# Nanobody design against a ribbon-helix-helix antitoxin

The target is a ribbon-helix-helix domain protein from the FCB group, the antitoxin component of a toxin-antitoxin system.

Target sequence: MNKQMKYLVEGITKDIIAYLMEDNRCDLSTALKEFYNSETFAKLSDESTGLYIESSAYVYEMLKGELKFGEI

Starting nanobody, numbered sequentially along the chain: QVQLVESGGGLVQAGGSLRLSCAASGSTPGWVAVGWYRQAPGKQRELVAAITSFGLPFYADSVKGRFTISRDNAKNTVYLQMNSLKPGDTAVYYCNLLQIRGGKLYEYWGQGTQVTVSS

Co-folded model of the target and the binder:
Amino acid sequence: MNKQMKYLVEGITKDIIAYLMEDNRCDLSTALKEFYNSETFAKLSDESTGLYIESSAYVYEMLKGELKFGEI
Amino acid sequence: QVQLVESGGGLVQAGGSLRLSCAASGSTPGWVAVGWYRQAPGKQRELVAAITSFGLPFYADSVKGRFTISRDNAKNTVYLQMNSLKPGDTAVYYCNLLQIRGGKLYEYWGQGTQVTVSS
Repeated sequence: MNKQMKYLVEGITKDIIAYLMEDNRCDLSTALKEFYNSETFAKLSDESTGLYIESSAYVYEMLKGELKFGEI
Repeated sequence: QVQLVESGGGLVQAGGSLRLSCAASGSTPGWVAVGWYRQAPGKQRELVAAITSFGLPFYADSVKGRFTISRDNAKNTVYLQMNSLKPGDTAVYYCNLLQIRGGKLYEYWGQGTQVTVSS
């Protein structure tokens, strides 16, 4: 992973963890596990998807969609 | 498959400092985060700090500005520097590692180290 991708992924991760804790009223531990267990994280960390150049809000909408459909 | 050993706990006066160490051994490919949890008697275990495989730290509000998490990749060790300790920081501190293998999240725990802060 190059320096630019690393910075972008880290920035998005920080924001998503904060969003999860706020929206779901969950603690840091729960947010970390939810995010790292997601397909959204797998795609974010995969250079070929290009997802790391998108906004934190865009990636978070993907995660929320995954969590709704993953429950079904 | 992953073993975690904590060290560095002990008795310290309020305002003092301690540094905890968490040494990981075994197969760690796919690890994504290492965290420090604490549990005081009669309380639920809570995450106080975590660091990701990319080096991004997270802190609980109760410890921000006082605790610093860091790692030494060469030694496969994560540290928690605890400054300005308060009696409310008294707890057993546990190291935790999160690993993704085969698309599943696995969680590993150390045995814990006691931190006691006297007034």

All structures and binding effects described here are computed predictions, not measurements.

## 1. L56→I + F58→L

In the binder's CDR2, L56 lies against target E10, T13 and K14, and F58 against target K14, I17, L28 and L32. The predicted verdict on L56→I + F58→L is a large loss. No reliable pose emerges. Both side chains remain hydrophobic, so shape may matter here, although their effects cannot be separated.

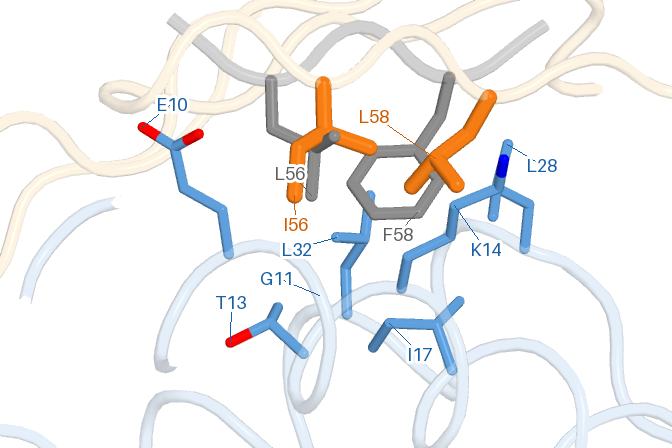
L56→I + F58→L near target E10, T13, K14, I17, L28 and L32, with old side chains in gray, new ones in orange and target residues in blue. Only one of the repeated predictions is pictured each time, with dashes for its possible hydrogen bonds; the text goes by what most predictions agree on, which may be fewer bonds.

## 2. E107→L

E107, in the binder's CDR3, forms a salt bridge with target K33. The model says E107→L greatly weakens the interface. The complex can no longer be placed with confidence, probably because leucine offers the lysine no countercharge.

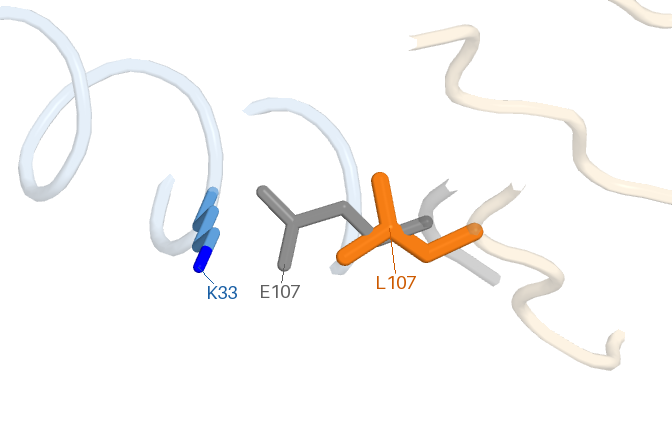
E107→L beside target K33.

## 3. L56→D + F58→D

This variant puts acids at the two CDR2 positions covering target E10, T13, K14, I17, L28 and L32. In simulations, L56→D + F58→D binds about as favorably as the current lead, still the starting design, and is not retained.

The pose shifts. D56 has no stable contact, and D58 touches only target L28. Binder T52 gains target L28, binder L47 loses target S29, and binder F54 trades target M1 and V9 for T13 and K14. This rearrangement may compensate for the lost packing.

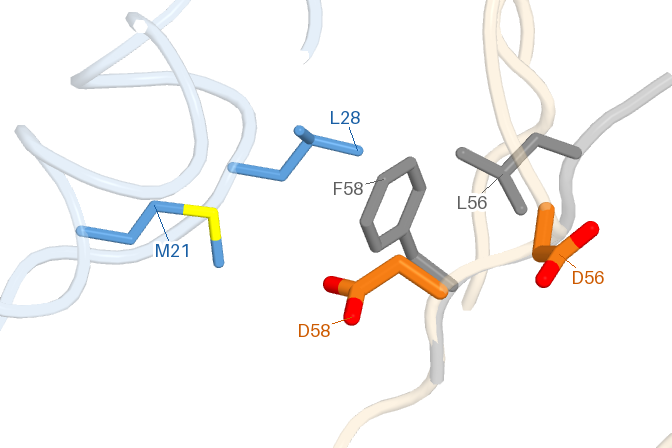
L56→D + F58→D near target M21 and L28, with the old binder laid onto the new pose.

## 4. L105→V

The binder's CDR3 residue L105 rests on target K33 and N37. The predicted effect of L105→V on binding is negative. Valine keeps N37 but loses K33, suggesting that a shorter side chain, branched at its β-carbon, spans the pair less well.

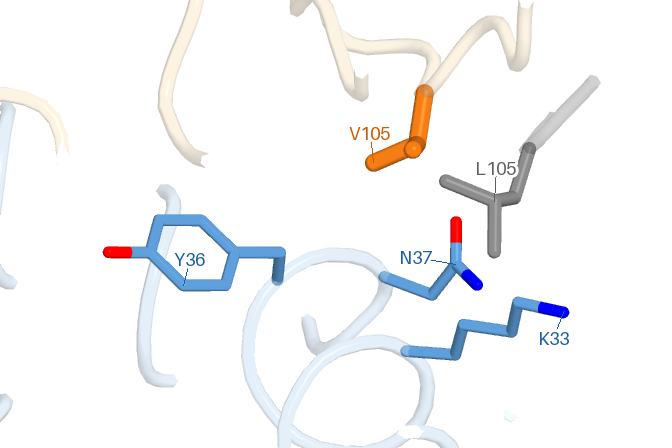
L105→V with target K33, Y36 and N37.

## 5. L98→E

L98, also in CDR3, packs against target K33. For L98→E, the computed verdict is a heavy loss, and no dependable pose is found. An acid might seem suited to a lysine, but binder E107 already supplies one. Glutamate may crowd that charge while removing nonpolar cover from the lysine's hydrocarbon stem.

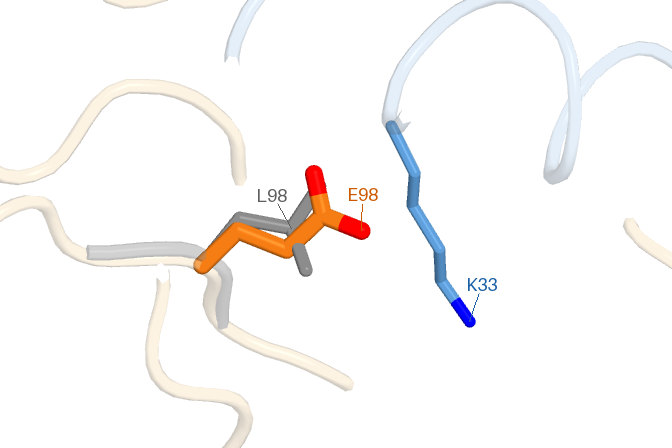
L98→E near target K33, with the variant laid onto the earlier pose.

## 6. F54→Y + F58→T

In CDR2, F54 touches target M1, V9 and E10, while F58 covers target K14, I17, L28 and L32. According to the model, F54→Y + F58→T weakens the interface. The pose is uncertain, and either the added hydroxyl at 54 or the lost ring at 58 could be responsible.

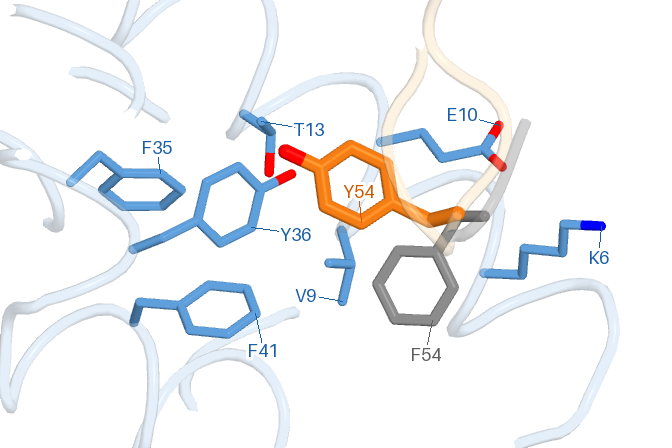
F54→Y near target K6, V9, E10 and Y36, with the variant laid onto the earlier pose.

## 7. G30→N + R101→E

Neither G30 in CDR1 nor R101 in CDR3 makes lasting contact with the target. The simulated G30→N + R101→E variant binds about as well as the current lead, which stays unchanged. The new residues also remain clear of the target, which probably explains why even a charge reversal matters little.

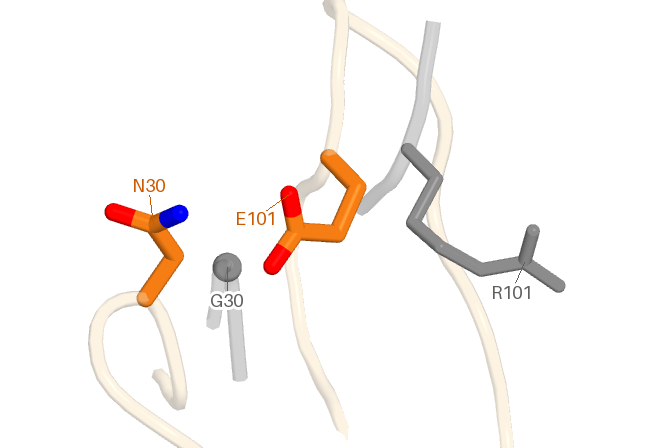
G30→N + R101→E, with no target residue close enough to be drawn.

## 8. A33→V

The binder's A33, in CDR1, has no persistent target contact. The effect of A33→V on predicted binding is positive, and this variant becomes the current lead. Valine reaches target Y36, while binder I100 loses its contact with that ring. The two extra methyl groups plausibly fill space beside the tyrosine.

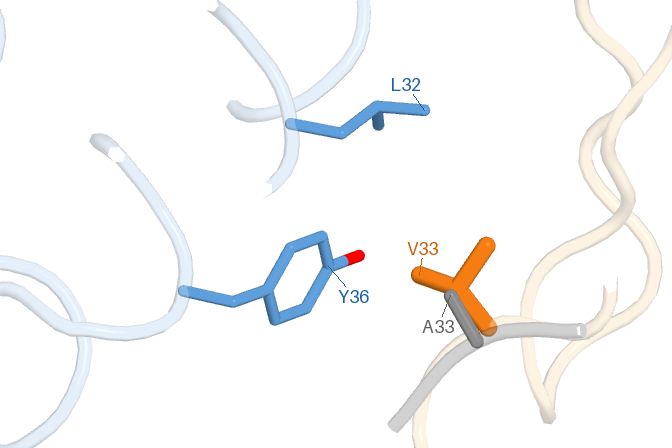
A33→V with target L32 and Y36.

## 9. L105→I

In the current lead, binder L105 touches target N37. The verdict predicted for L105→I is a large loss, with no trustworthy pose. Isoleucine matches leucine in size but shares valine's β-branching, so both mutations suggest that bulk close to the backbone fits poorly here.

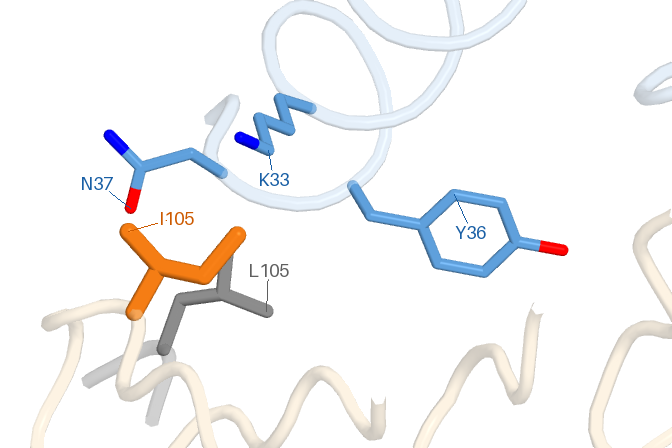
L105→I with target K33, Y36 and N37.

## 10. L56→I + F58→Y

Binder L56 contacts target E10, T13 and K14, and binder F58 contacts target K14, I17, L28 and L32. The model indicates that L56→I + F58→Y sharply weakens the interface. Both new residues lose K14 while keeping their other partners. Packing along this lysine may therefore help sustain the pose.

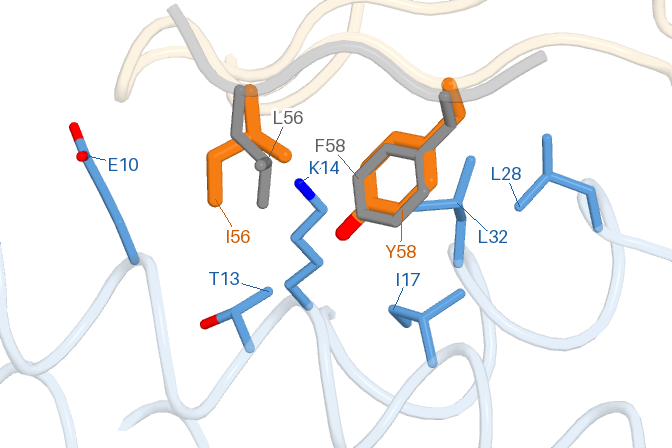
L56→I + F58→Y with target E10, T13, K14, I17, L28 and L32.

## 11. F58→Y

Here the only change is a hydroxyl on the binder ring that meets target K14, I17, L28 and L32. In simulations, F58→Y binds far less favorably than the current lead. Y58 again loses K14, and binder I100 loses a contact with target F41. Tyrosine is thus sufficient for a large predicted loss without L56→I, perhaps because its hydroxyl is hard to accommodate on this largely nonpolar patch.

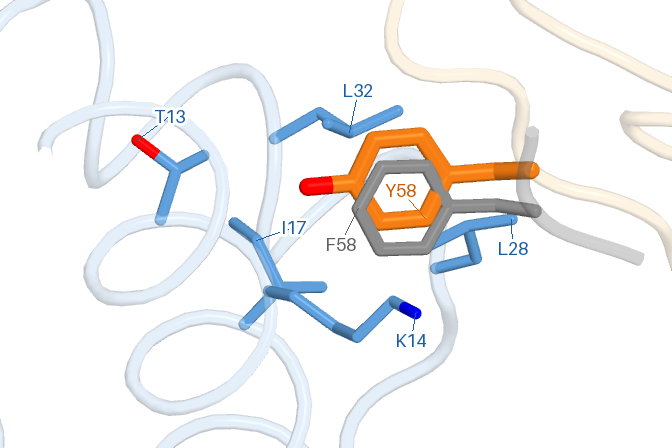
F58→Y with target T13, K14, I17, L28 and L32.

## 12. T52→I

T52, in the binder's CDR2, only grazes target Y36. The computed effect of T52→I on binding is negative. Isoleucine packs against both target E10 and Y36, so added contact does not explain the result. One possibility is that a nonpolar group beside the E10 carboxylate is less suitable than a hydroxyl.

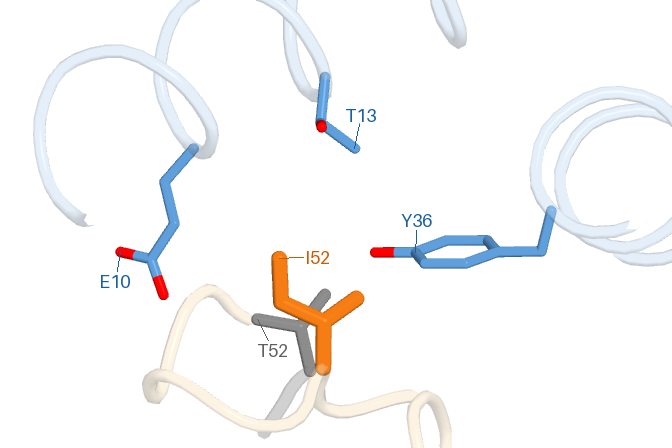
T52→I with target E10, T13 and Y36.

## 13. F58→N + I100→V

Binder F58 sits on target K14, I17, L28 and L32, and binder I100, in CDR3, now rests on target F41. The predicted verdict on F58→N + I100→V is a severe loss. The model finds no convincing pose. Both mutations remove hydrophobic surface, and neither can be singled out.

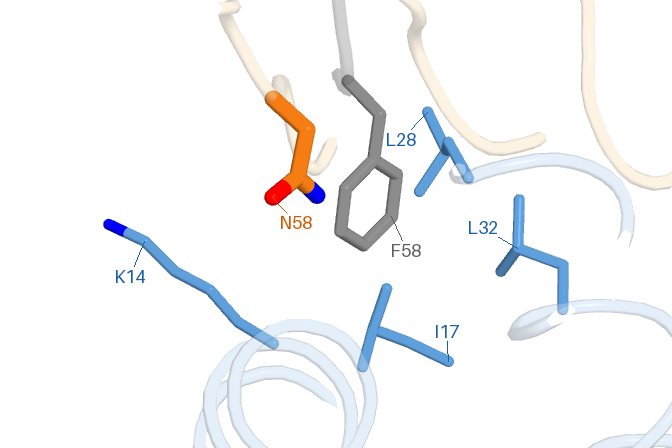
F58→N with target K14, I17, L28 and L32.

## 14. S53→D + F54→G

In CDR2, S53 makes no steady contact, while F54 now lies against target M1, K6 and E10. The model says S53→D + F54→G greatly strengthens the interface, and both mutations join V33 in the current lead.

D53 forms a salt bridge with target K6, the G54 backbone hydrogen-bonds to target E10, and binder I100 regains target Y36. Removing the ring may let the loop approach these charged helical residues and exchange packing for polar bonds. The gain belongs to the pair, since neither mutation is tested alone.

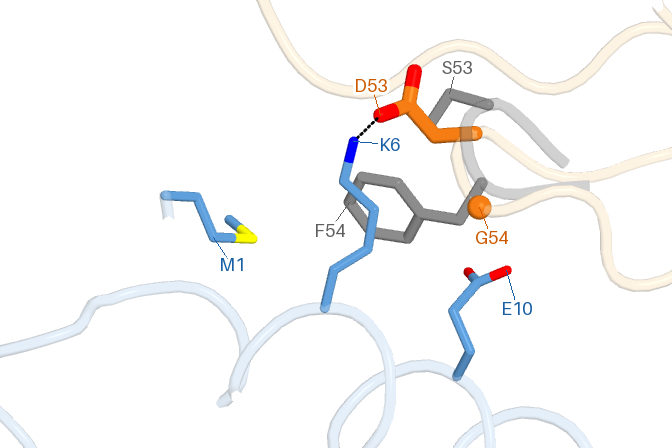
S53→D + F54→G with target M1, K6 and E10.

## 15. P29→D

P29, in the binder's CDR1, has no sustained contact with the target. In simulations, P29→D binds about as favorably as the current lead and is not carried forward. Aspartate finds no partner either, consistent with a position outside the interface.

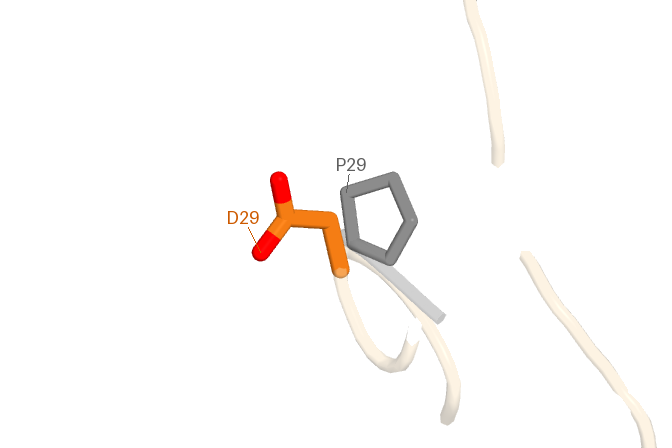
P29→D, with no target residue near enough to be drawn.

## 16. W31→I + V33→W

In the current lead's CDR1, W31 spreads across target M1, K6, V9, E10 and F41, and V33 touches target Y36. The predicted effect of W31→I + V33→W on binding is strongly negative. No reliable pose remains. Isoleucine may leave a gap at 31, tryptophan may overfill the space at 33, or both.

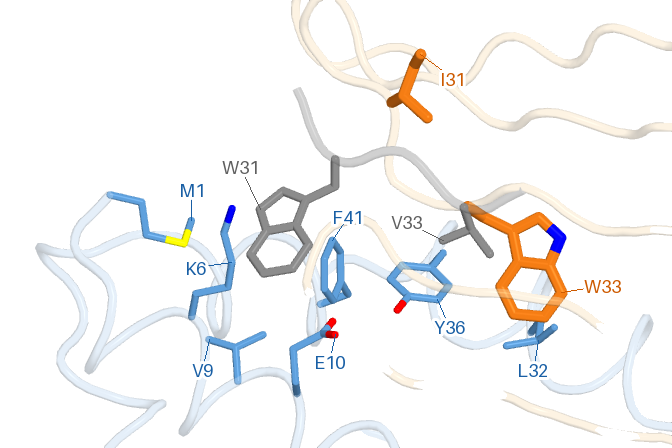
W31→I + V33→W near target M1, K6, V9, E10, Y36 and F41, with the variant laid onto the earlier pose.

## 17. E107→W

Binder E107 still forms its salt bridge with target K33. For E107→W, the computed verdict is a large loss, and the pose is unresolved. An aromatic ring can interact with a lysine, but tryptophan fares poorly, as leucine does, which points to the negative charge as the important feature.

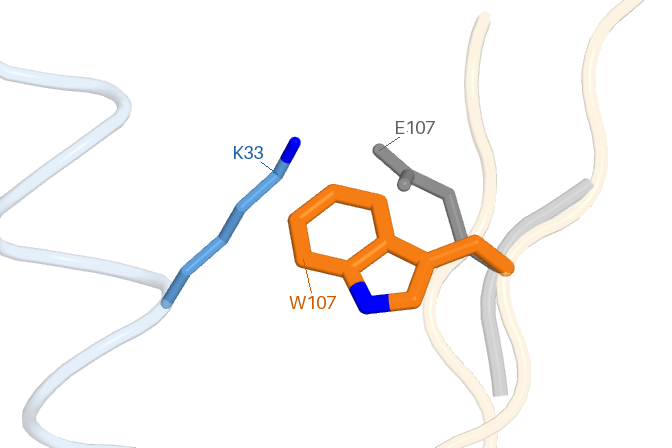
E107→W near target K33, with the variant laid onto the earlier pose.

## 18. I100→L

The binder's I100 touches target Y36 and F41. The model predicts that I100→L strengthens the interface, and this variant becomes the current lead. Leucine keeps F41 but gives up Y36. The contacts alone do not explain the gain, though leucine's shape may fit F41 better.

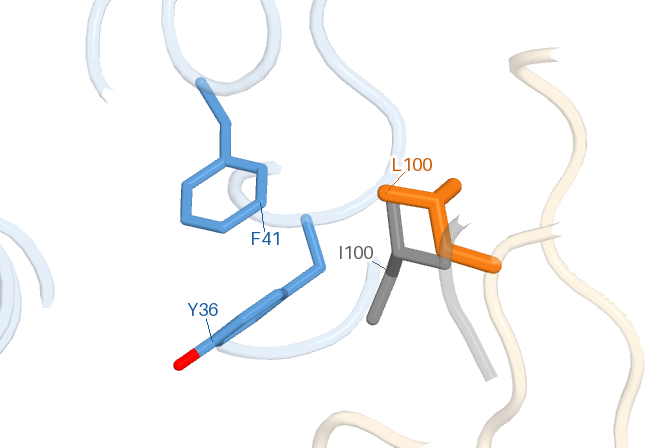
I100→L with target Y36 and F41.

## What the predictions favor

The best design carries A33→V + S53→D + F54→G + I100→L. It has a confidently modelled interface and is predicted to bind far better than the starting nanobody.

Final sequence: QVQLVESGGGLVQAGGSLRLSCAASGSTPGWVVVGWYRQAPGKQRELVAAITDGGLPFYADSVKGRFTISRDNAKNTVYLQMNSLKPGDTAVYYCNLLQLRGGKLYEYWGQGTQVTVSS

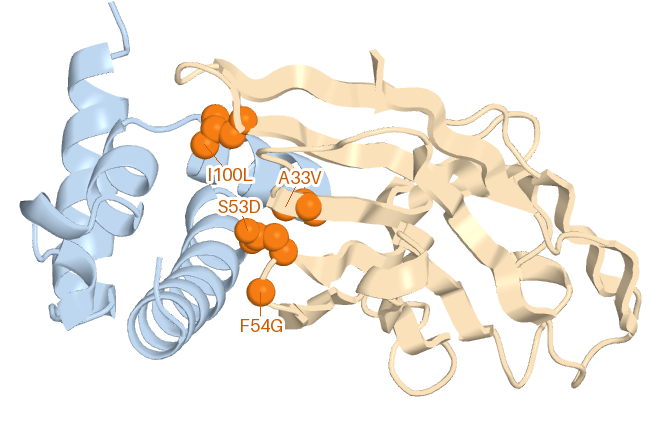
The final complex, with the target in pale blue, the binder in pale orange and side chains that differ from the start as orange spheres.

The predictions favor hydrophobic side chains of particular shapes against the target's helices. Binder F58 covers target K14, I17, L28 and L32, flanked by binder L56 on target E10 and K14. The framework residues Y37 and L47, never mutated, lie on target S29, with L47 also reaching target L28. Binder V32 and V33 meet target Y36, and binder L100 meets target F41.

Around target K33, the preferred arrangement is an acid at binder position 107 with leucines at 98 and 105, the latter also touching target N37. Near target K6 and E10, the model favors a small, polar CDR2 segment of T52, D53 and G54. D53 pairs with K6, although it also lies close to the like charge of E10. In the final model, the hydrogen bonds to E10 come from binder T52 and the L56 backbone rather than from G54.

Changes to the binder that the predictions disfavor are a nonpolar residue at 107, glutamate at 98, β-branching at 105, isoleucine at 52, tyrosine at 58 and moving the tryptophan from 31 to 33. Every variant that replaces F58 is predicted to bind worse, except the double aspartate, which breaks even in a shifted pose. The mutations tried at 29, 30 and 101, away from the target, offer no predicted benefit.